Changing a nanobody against a DUF721 domain-containing protein

The target is a DUF721 domain-containing protein from a Planctomycetota bacterium, or possibly one domain of it.

Target sequence: MGDPTRAGDLLKGIIREVKAESRRGDLVDALEQVLGEQQSTHCTVRGFRSGKLVVEVDSSPLYAELSGFRREEIRERMNEILTKRKVASITFRMGGTGHV

The binder is a 126-residue nanobody with this starting sequence: EVQLVESGGGLVQPGGSLRLSCAASGRTFSINLMAWFRQAPGQEREFVAGINLYRDKTLYADSVRGRFTNSRDNSKNTLYLQMNSLRAEDTAVYYCAADEGIRLGPYFLASHFKYWGQGTLVTVSS

Computed backbone of the complex, before any changes:
């Protein structure tokens, strides 16, 4: 089943017009698919540069789970979904602390 | 890197309407979240309305749902807040906020926003 127009529509606007090839939308879609809706509600993608994905997490128990046990699983599963680029590493951070 | 300037505040009668604008300049291509917050005298800043540009989805605080409409003009890097059926309790300084992160969840908190405008005053009074 091909993707509907969902990802393309989400890339419109201020950021999308300049960064069409960045495909930040596909990174977020892949991460959501791996984490599921409940865990995703606690996450913010802060950046993706040189294959390094930075994700802020606003739940301490979830942060411990993702950063301690699931980092490589998440990376690998995202890369199975992503078709044009790969995530080389994921950094998880607690929200509101050290996020700059 | 990103500057936000609000405009459109003023004095309006109860039941009236007002349209706020937030013009973004600078490195706006990196912005994925935009929102309006407000702060009344003696109160903490509270969320009003926000948009996840990645999701093309707008969220509203319960207190304004049905009365306020968030919208944007991509060609002008501008976020609008159409405020209808204004009430005295809507009196506040309204702030525009923006951030480079892409939220995966449905909640917008002030801590999620790096960039803030200086605010525009809305007064609802007879």
């Amino acid at each position: 089943m091909g993707d509907p127009t969902r990802a393309g529509d989400l890339l419109k606007g201020i950021i999308r017009e300049v960064k069409a090839e960045s495909r930040r939308g596909d990174l977020v879609d892949a991460l959501e698919q791996v984490l599921g809706e409940q865990q995703s509600t606690h996450c913010t993608v802060r950046g993706f540069r040189s294959g390094k994905l930075v994700v802020e997490v606003d739940s301490s128990p979830l942060y411990a789970e993702l950063s301690g046990f699931r980092r490589e699983e998440i990376r690998e599963r995202m890369n199975e979904i992503l078709t044009k680029r790969k995530v080389a590493s994921i950094t998880f951070r607690m929200g509101g602390t050290g996020h700059v | 890197e990103v500057q936000l300037v609000e405009s459109g505040g003023g004095l309006v009668q109860p039941g009236g309407s007002l349209r706020l604008s937030c013009a973004a300049s600078g490195r706006t291509f990196s912005i994925n979240l935009m929102a309006w917050f407000r702060q009344a005298p003696g109160q903490e800043r509270e969320f009003v309305a926000g948009i996840n540009l990645y999701r093309d989805k707008t969220l509203y605080a319960d207190s304004v749902r049905g009365r306020f409409t968030n919208s944007r003009d991509n060609s002008k890097n501008t976020l609008y807040l159409q405020m209808n059926s204004l009430r005295a309790e809507d009196t506040a300084v309204y702030y525009c906020a923006a951030d480079e992160g892409i939220r995966l969840g449905p909640y917008f908190l002030a801590s999620h926003f790096k960039y803030w405008g200086q605010g525009t005053l809305v007064t609802v009074s007879s």

The site combines helical surface (target R24, G25, V28, L31, E32 and S40 to H42), a strand (target C43 to R46) and a loop residue, target D58. Numbering runs sequentially along each chain, not by an antibody scheme, and residues are the binder's unless marked as the target's. The structures and binding effects are all computed, not measured, and could be mistaken.

At the outset, CDR3 lies along the target strand, CDR2 meets the helical surface around target V28, and CDR1 reaches target V18. Each trial starts from the best design so far, the baseline.

1. The binder with R55H, I102V and G105N is expected to bind less avidly than the baseline. In the baseline, R55 forms a salt bridge with target E32, I102 rests against target R24 and V28, and G105 grazes target S40 and T41. The variant cannot be placed reliably. A shorter, mostly neutral histidine would probably lose the bridge, and valine offers less nonpolar surface, but the effects cannot be separated.

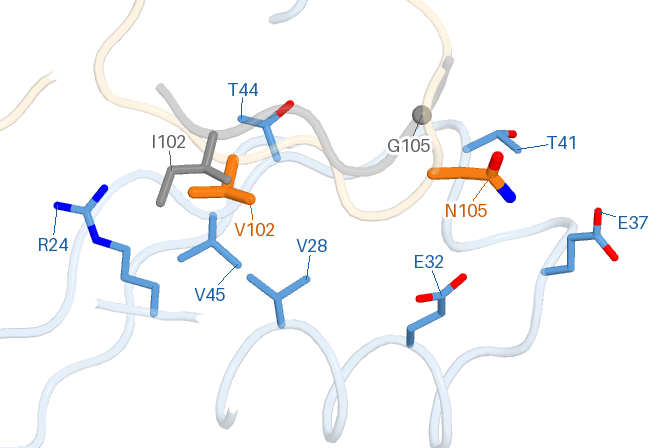
I102V and G105N near target R24, V28 and T41, with old side chains gray, new ones orange and target residues blue. Dashes in these pictures mark polar contacts in a single prediction; the discussion ignores those that don't recur across predictions.

2. T28I, F29V and G105S leave the predicted hold on the target looser. In CDR1, T28 has no lasting contact, while F29 leans on target V18. With no dependable pose for the variant, I can only suggest that valine falls short of that contact, or that serine fits poorly where glycine passes target S40 and T41. The starting design stays.

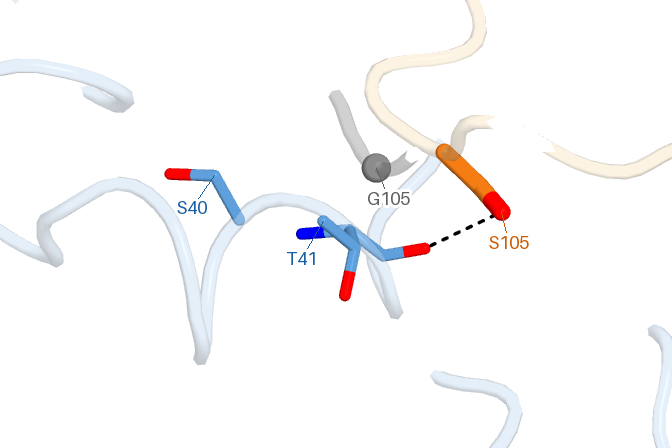
G105S beside target S40 and T41.

3. Introduced into the baseline, T58L and Y107N produce a predicted gain in binding. Neither position 58 in CDR2 nor 107 in CDR3 holds a steady contact with the target, before or after, so the contacts do not explain the gain. Both changes are carried forward.

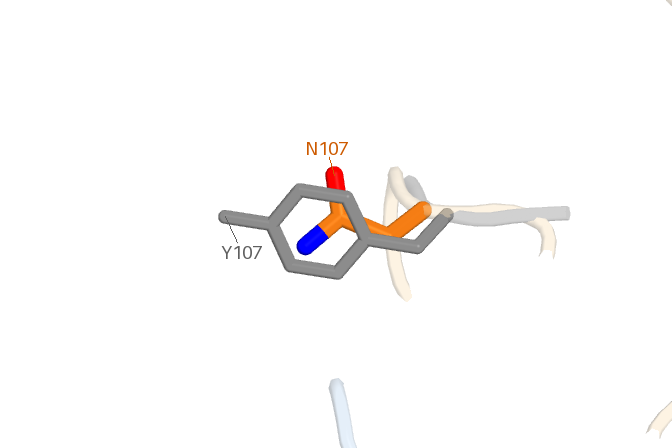
Y107N, with no target residue close enough to be drawn.

4. The computed outcome of F29L, G105P and P106L is a large loss of binding. F29 no longer engages the target in this baseline, but G105 skims target S40, T41 and C43, and P106 sits against target T41. No convincing pose emerges. Glycine allows backbone angles that proline forbids, so moving the proline one place earlier may distort CDR3.

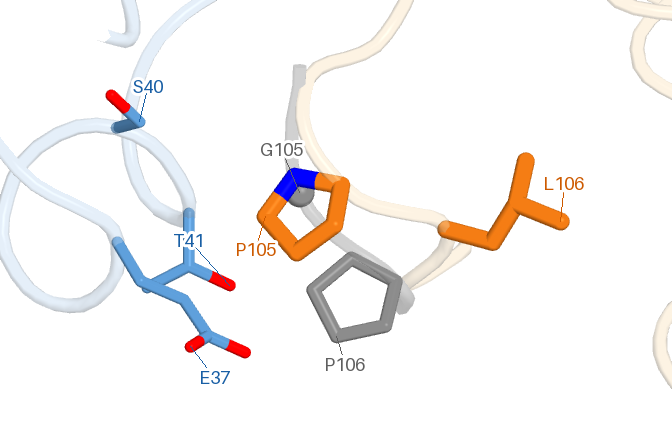
G105P and P106L overlaid on the baseline pose, near target E37, S40 and T41.

5. The binder takes I102F and G105I, and the predicted result is a steep decline. Besides covering target R24 and V28, I102 makes a main-chain hydrogen bond to the backbone of target V45. The variant's placement is uncertain. A rigid ring might pry that pairing apart, and a branched isoleucine at 105 might crowd target S40 and T41.

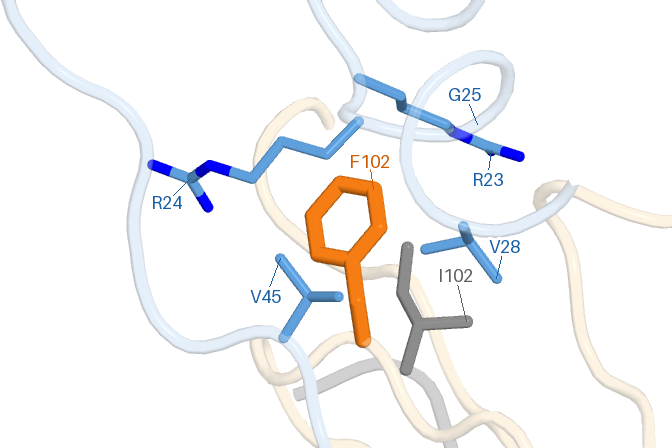
I102F among target R24, G25, V28 and V45.

6. With I102W and K114E in place, the binder is predicted to bind more loosely. W102 keeps the backbone bond to target V45 and the packing on target R24 and V28, and adds target G25. However, the pose shifts, and E114 in CDR3 lacks the contact lysine made with target V100. Tryptophan can evidently be accommodated in the model, and either change could carry the cost.

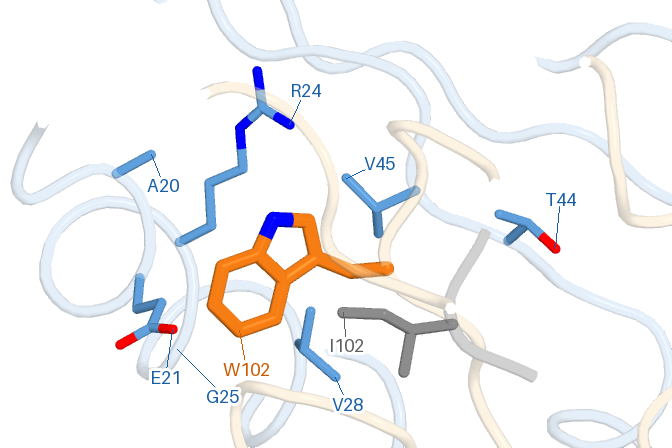
I102W with target R24, G25, V28 and V45.

7. The binder with Y54F, L104R and S111Y is expected to bind far less avidly. L104 nestles among target V28, L31, E32, S40 and C43, and its backbone pairs with that of target C43. Y54 hydrogen-bonds to the backbone of target S22, R24 and G25, while S111 only brushes target G96 and T97. The variant has no trustworthy pose. My main suspect is arginine, whose charge would be costly to bury in a partly nonpolar pocket.

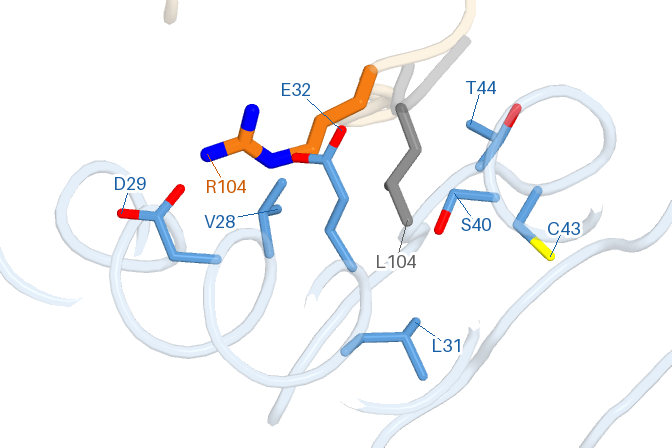
L104R overlaid on the baseline pose, among target V28, L31, E32, S40 and C43.

8. Y54S, G101W and S111L leave the modelled hold much looser. Serine is probably too short to replace tyrosine against target S22, R24 and G25. G101 lightly touches target T44, V45 and R46, so tryptophan there could obstruct the approach of CDR3 to the strand. Both ideas are inferences, since the variant settles into no clear pose.

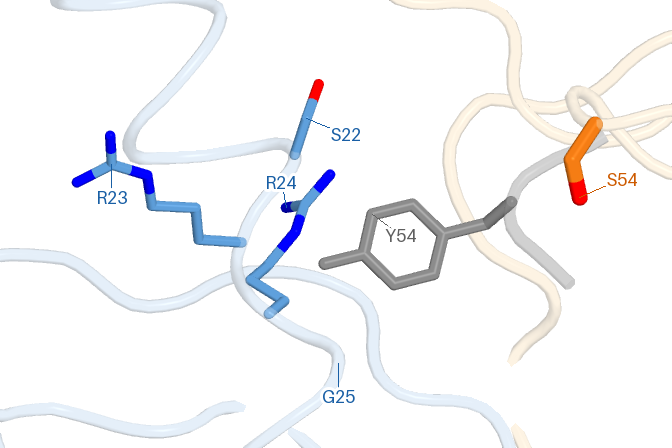
Y54S overlaid on the baseline pose, beside target S22, R24 and G25.

9. Introduced into the baseline, F29W, L104P and Y115L produce a large predicted loss in binding. Of the original residues, only L104 steadily engages the target. Proline has no amide hydrogen to offer the backbone of target C43, and lacks leucine's reach toward target V28 and L31. That is a plausible cause, though there is no reliable pose to check it against.

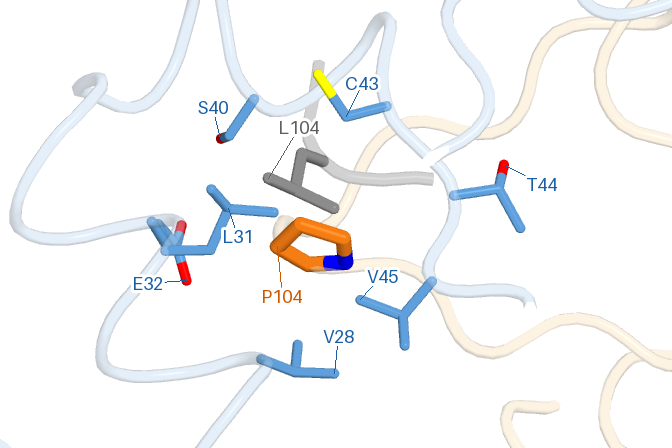
L104P with target V28, L31, E32 and C43.

10. The predicted outcome of I31L, P106D and S111K is a gain in binding. Where serine only brushed target G96 and T97, K111 lies against target D58 and G96, and the pose shifts. D106 gives up proline's contact with target T41, and position 31 in CDR1 stays disengaged. Lysine near an aspartate may help, although no salt bridge appears and its effect is not isolated. All three changes enter the baseline.

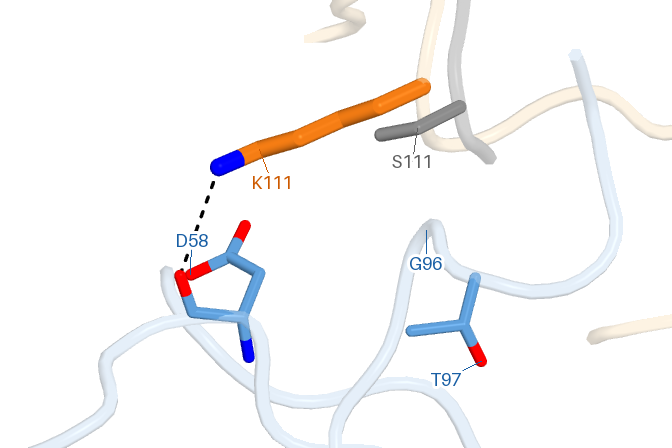
S111K near target D58, G96 and T97.

11. The changes are D56S, G101N and F113H, and computed binding declines sharply. Neither D56 in CDR2 nor F113 in CDR3 has a persistent target contact, whereas G101 runs close to target T44 through R46. The variant cannot be positioned with confidence. As in trial 8, a side chain at 101 may be unwelcome, though replacing F113 could also unsettle the loop.

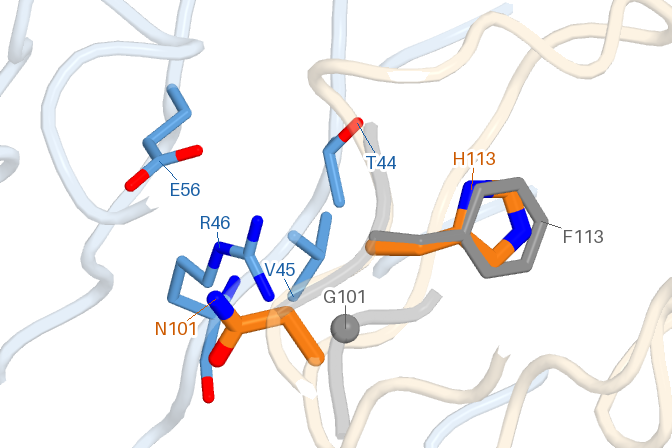
G101N and F113H overlaid on the baseline pose, with target T44, V45, R46 and E56.

12. Once R55H, D99S and K111R are made, the binder is predicted to bind much more loosely. The baseline has salt bridges from R55 to target E32 and from D99, in CDR3, to target R46. Histidine and serine would be poor substitutes, while arginine at 111 at least preserves the charge near target D58. Lost charge pairing seems the likeliest cause, but no dependable pose confirms it.

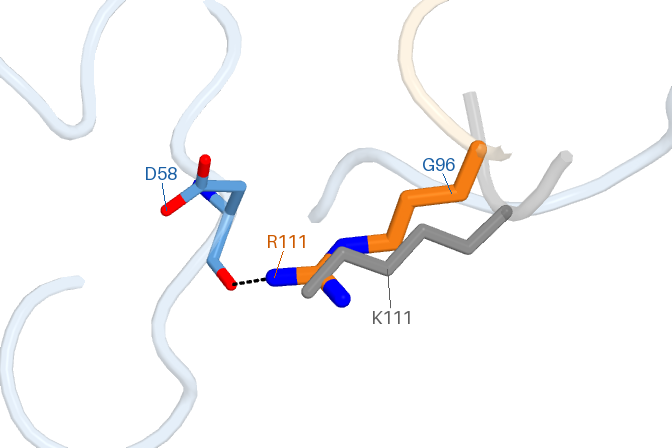
K111R beside target D58 and G96.

13. The binder with N32F, Y54W and L104Y is expected to bind far less avidly. In a shifted pose, F32 in CDR1 gains target V18, L53 reaches target I14 and I15, and W54 trades hydrogen bonds with target R24 and G25 for one with target K19. Y104 hydrogen-bonds to the backbone of target V28, but loses target L31 and the backbone pairing with target C43. I suspect the larger ring unseats CDR3, and that contacts gained elsewhere cannot compensate.

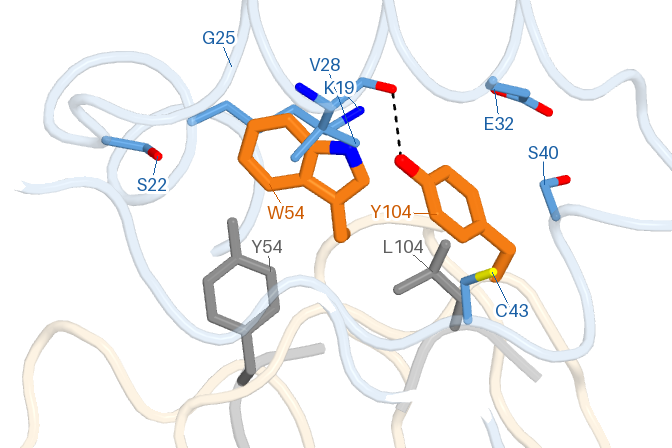
L104Y and Y54W with target K19, G25, V28, E32 and C43.

14. Y54F, L104R and A110Q leave the predicted hold far looser. A110 in CDR3 has no regular partner on the target, and phenylalanine removes only the hydroxyl of Y54, which lies by target R24 and G25. Arginine again replaces the leucine tucked against target V28 and L31. No credible pose results, and since trial 7 shares both Y54F and L104R, these trials alone cannot tell them apart.

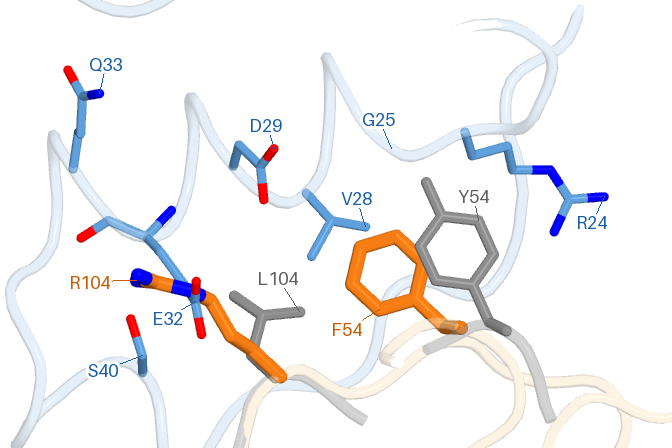
L104R and Y54F overlaid on the baseline pose, with target R24, G25, V28 and E32.

15. Introduced into the baseline, Y54F, D56G and K111S produce a predicted gain in binding. The pose shifts, and F54 keeps its packing on target R24, G25 and V28 without tyrosine's hydrogen bonds. Position 56 still has no steady contact, and the return to serine at 111 gives up target D58 and G96. The contacts offer no clear reason for the gain, but both the hydroxyl and the lysine look dispensable, which points toward L104R in trials 7 and 14. This variant becomes the baseline.

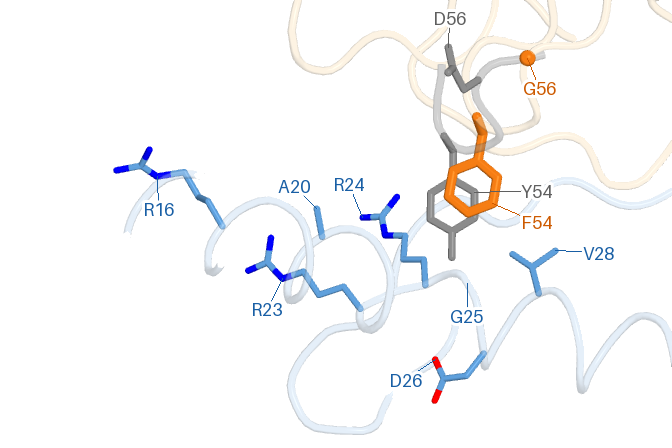
Y54F and D56G near target R24, G25, D26 and V28.

16. The modelled outcome of G101Y, R103Y and G105N is a large loss of binding. R103 lies along target T44 and hydrogen-bonds to it and to the backbone of target T41 and C43. Tyrosine could hardly reproduce arginine's spread of hydrogen-bond donors, and both nearby glycines acquire side chains too. Without a reliable pose, any of the three could be responsible.

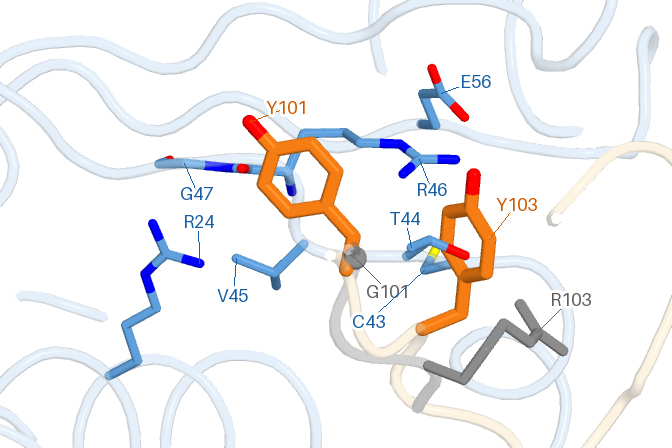
R103Y and G101Y overlaid on the baseline pose, along target C43 to G47.

17. The binder takes R103Q, G105F and L109Y, and predicted binding falls steeply. Glutamine can donate hydrogen bonds, but it is shorter than arginine and may not span target T41 to T44. Phenylalanine adds bulk beside target S40 and T41, as does tyrosine where L109 in CDR3 just grazes target D58. The variant's pose is unresolved, so these remain possibilities.

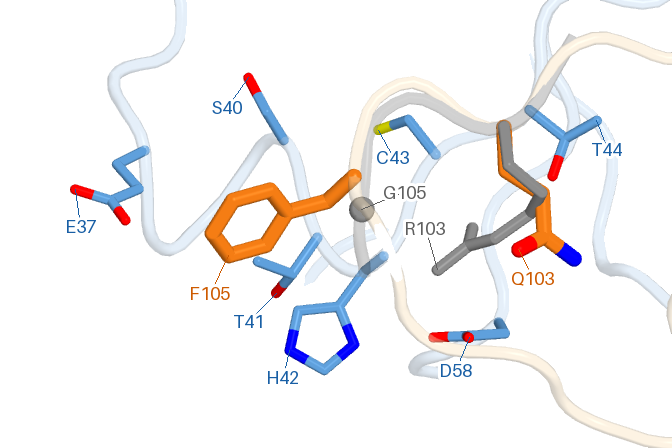
R103Q and G105F with target S40, T41, C43, T44 and D58.

18. With D99N, L104R and L109V in place, the binder is expected to bind much more loosely. Asparagine keeps roughly the shape of D99 but removes the charge that pairs with target R46, and arginine again puts a charge at the leucine pocket. Either seems more damaging than trimming the marginal L109, although no firm pose is available. The baseline stands.

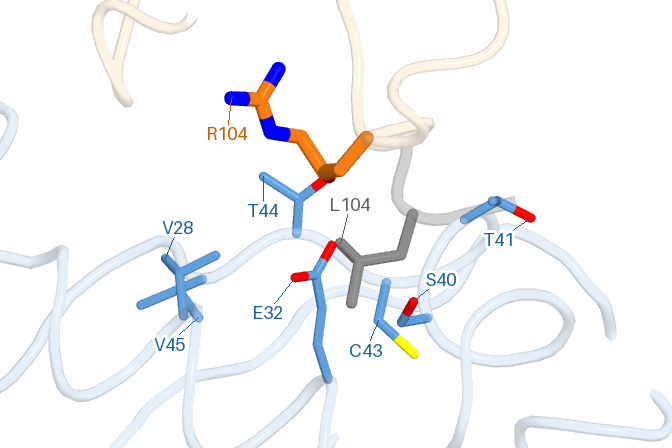
L104R among target V28, E32, S40 and C43.

The best design overall comes from trial 15 and carries I31L, Y54F, D56G, T58L, P106D and Y107N, with position 111 back at serine. It is predicted to bind far better than the start, with moderate confidence in the modelled interface. Of the changed residues only F54 steadily touches the target, so the gains may be indirect, perhaps through loop shape.

Final sequence: EVQLVESGGGLVQPGGSLRLSCAASGRTFSLNLMAWFRQAPGQEREFVAGINLFRGKLLYADSVRGRFTNSRDNSKNTLYLQMNSLRAEDTAVYYCAADEGIRLGDNFLASHFKYWGQGTLVTVSS

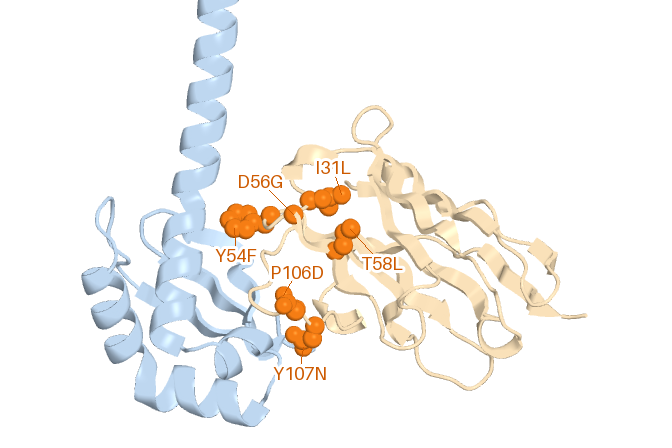
The whole final complex, with the target pale blue, the binder pale orange and side chains that differ from the start as orange spheres.

For this target, the predictions favor a CDR3 whose backbone pairs with the strand, I102 with target V45 and L104 with target C43. Both positions appear to want medium-sized aliphatic side chains: isoleucine over target R24 and V28, and leucine in the pocket by target V28 and L31. Between them, R103 supplies a long hydrogen-bond donor for target T41, C43 and T44. Around this core, the favored design pairs a positive R55 with target E32 and a negative D99 with target R46, lays the ring of F54 on target R24, G25 and V28, and hydrogen-bonds H112 to target D58.

The predictions disfavor arginine, proline or tyrosine at 104, smaller or aromatic residues at 102, replacing R103, removing the charge at 55 or 99, and adding side chains at G101 or G105. Each of those changes came with others, so these are patterns and not isolated effects. The predicted gains all come from preserving that core and varying the residues around it.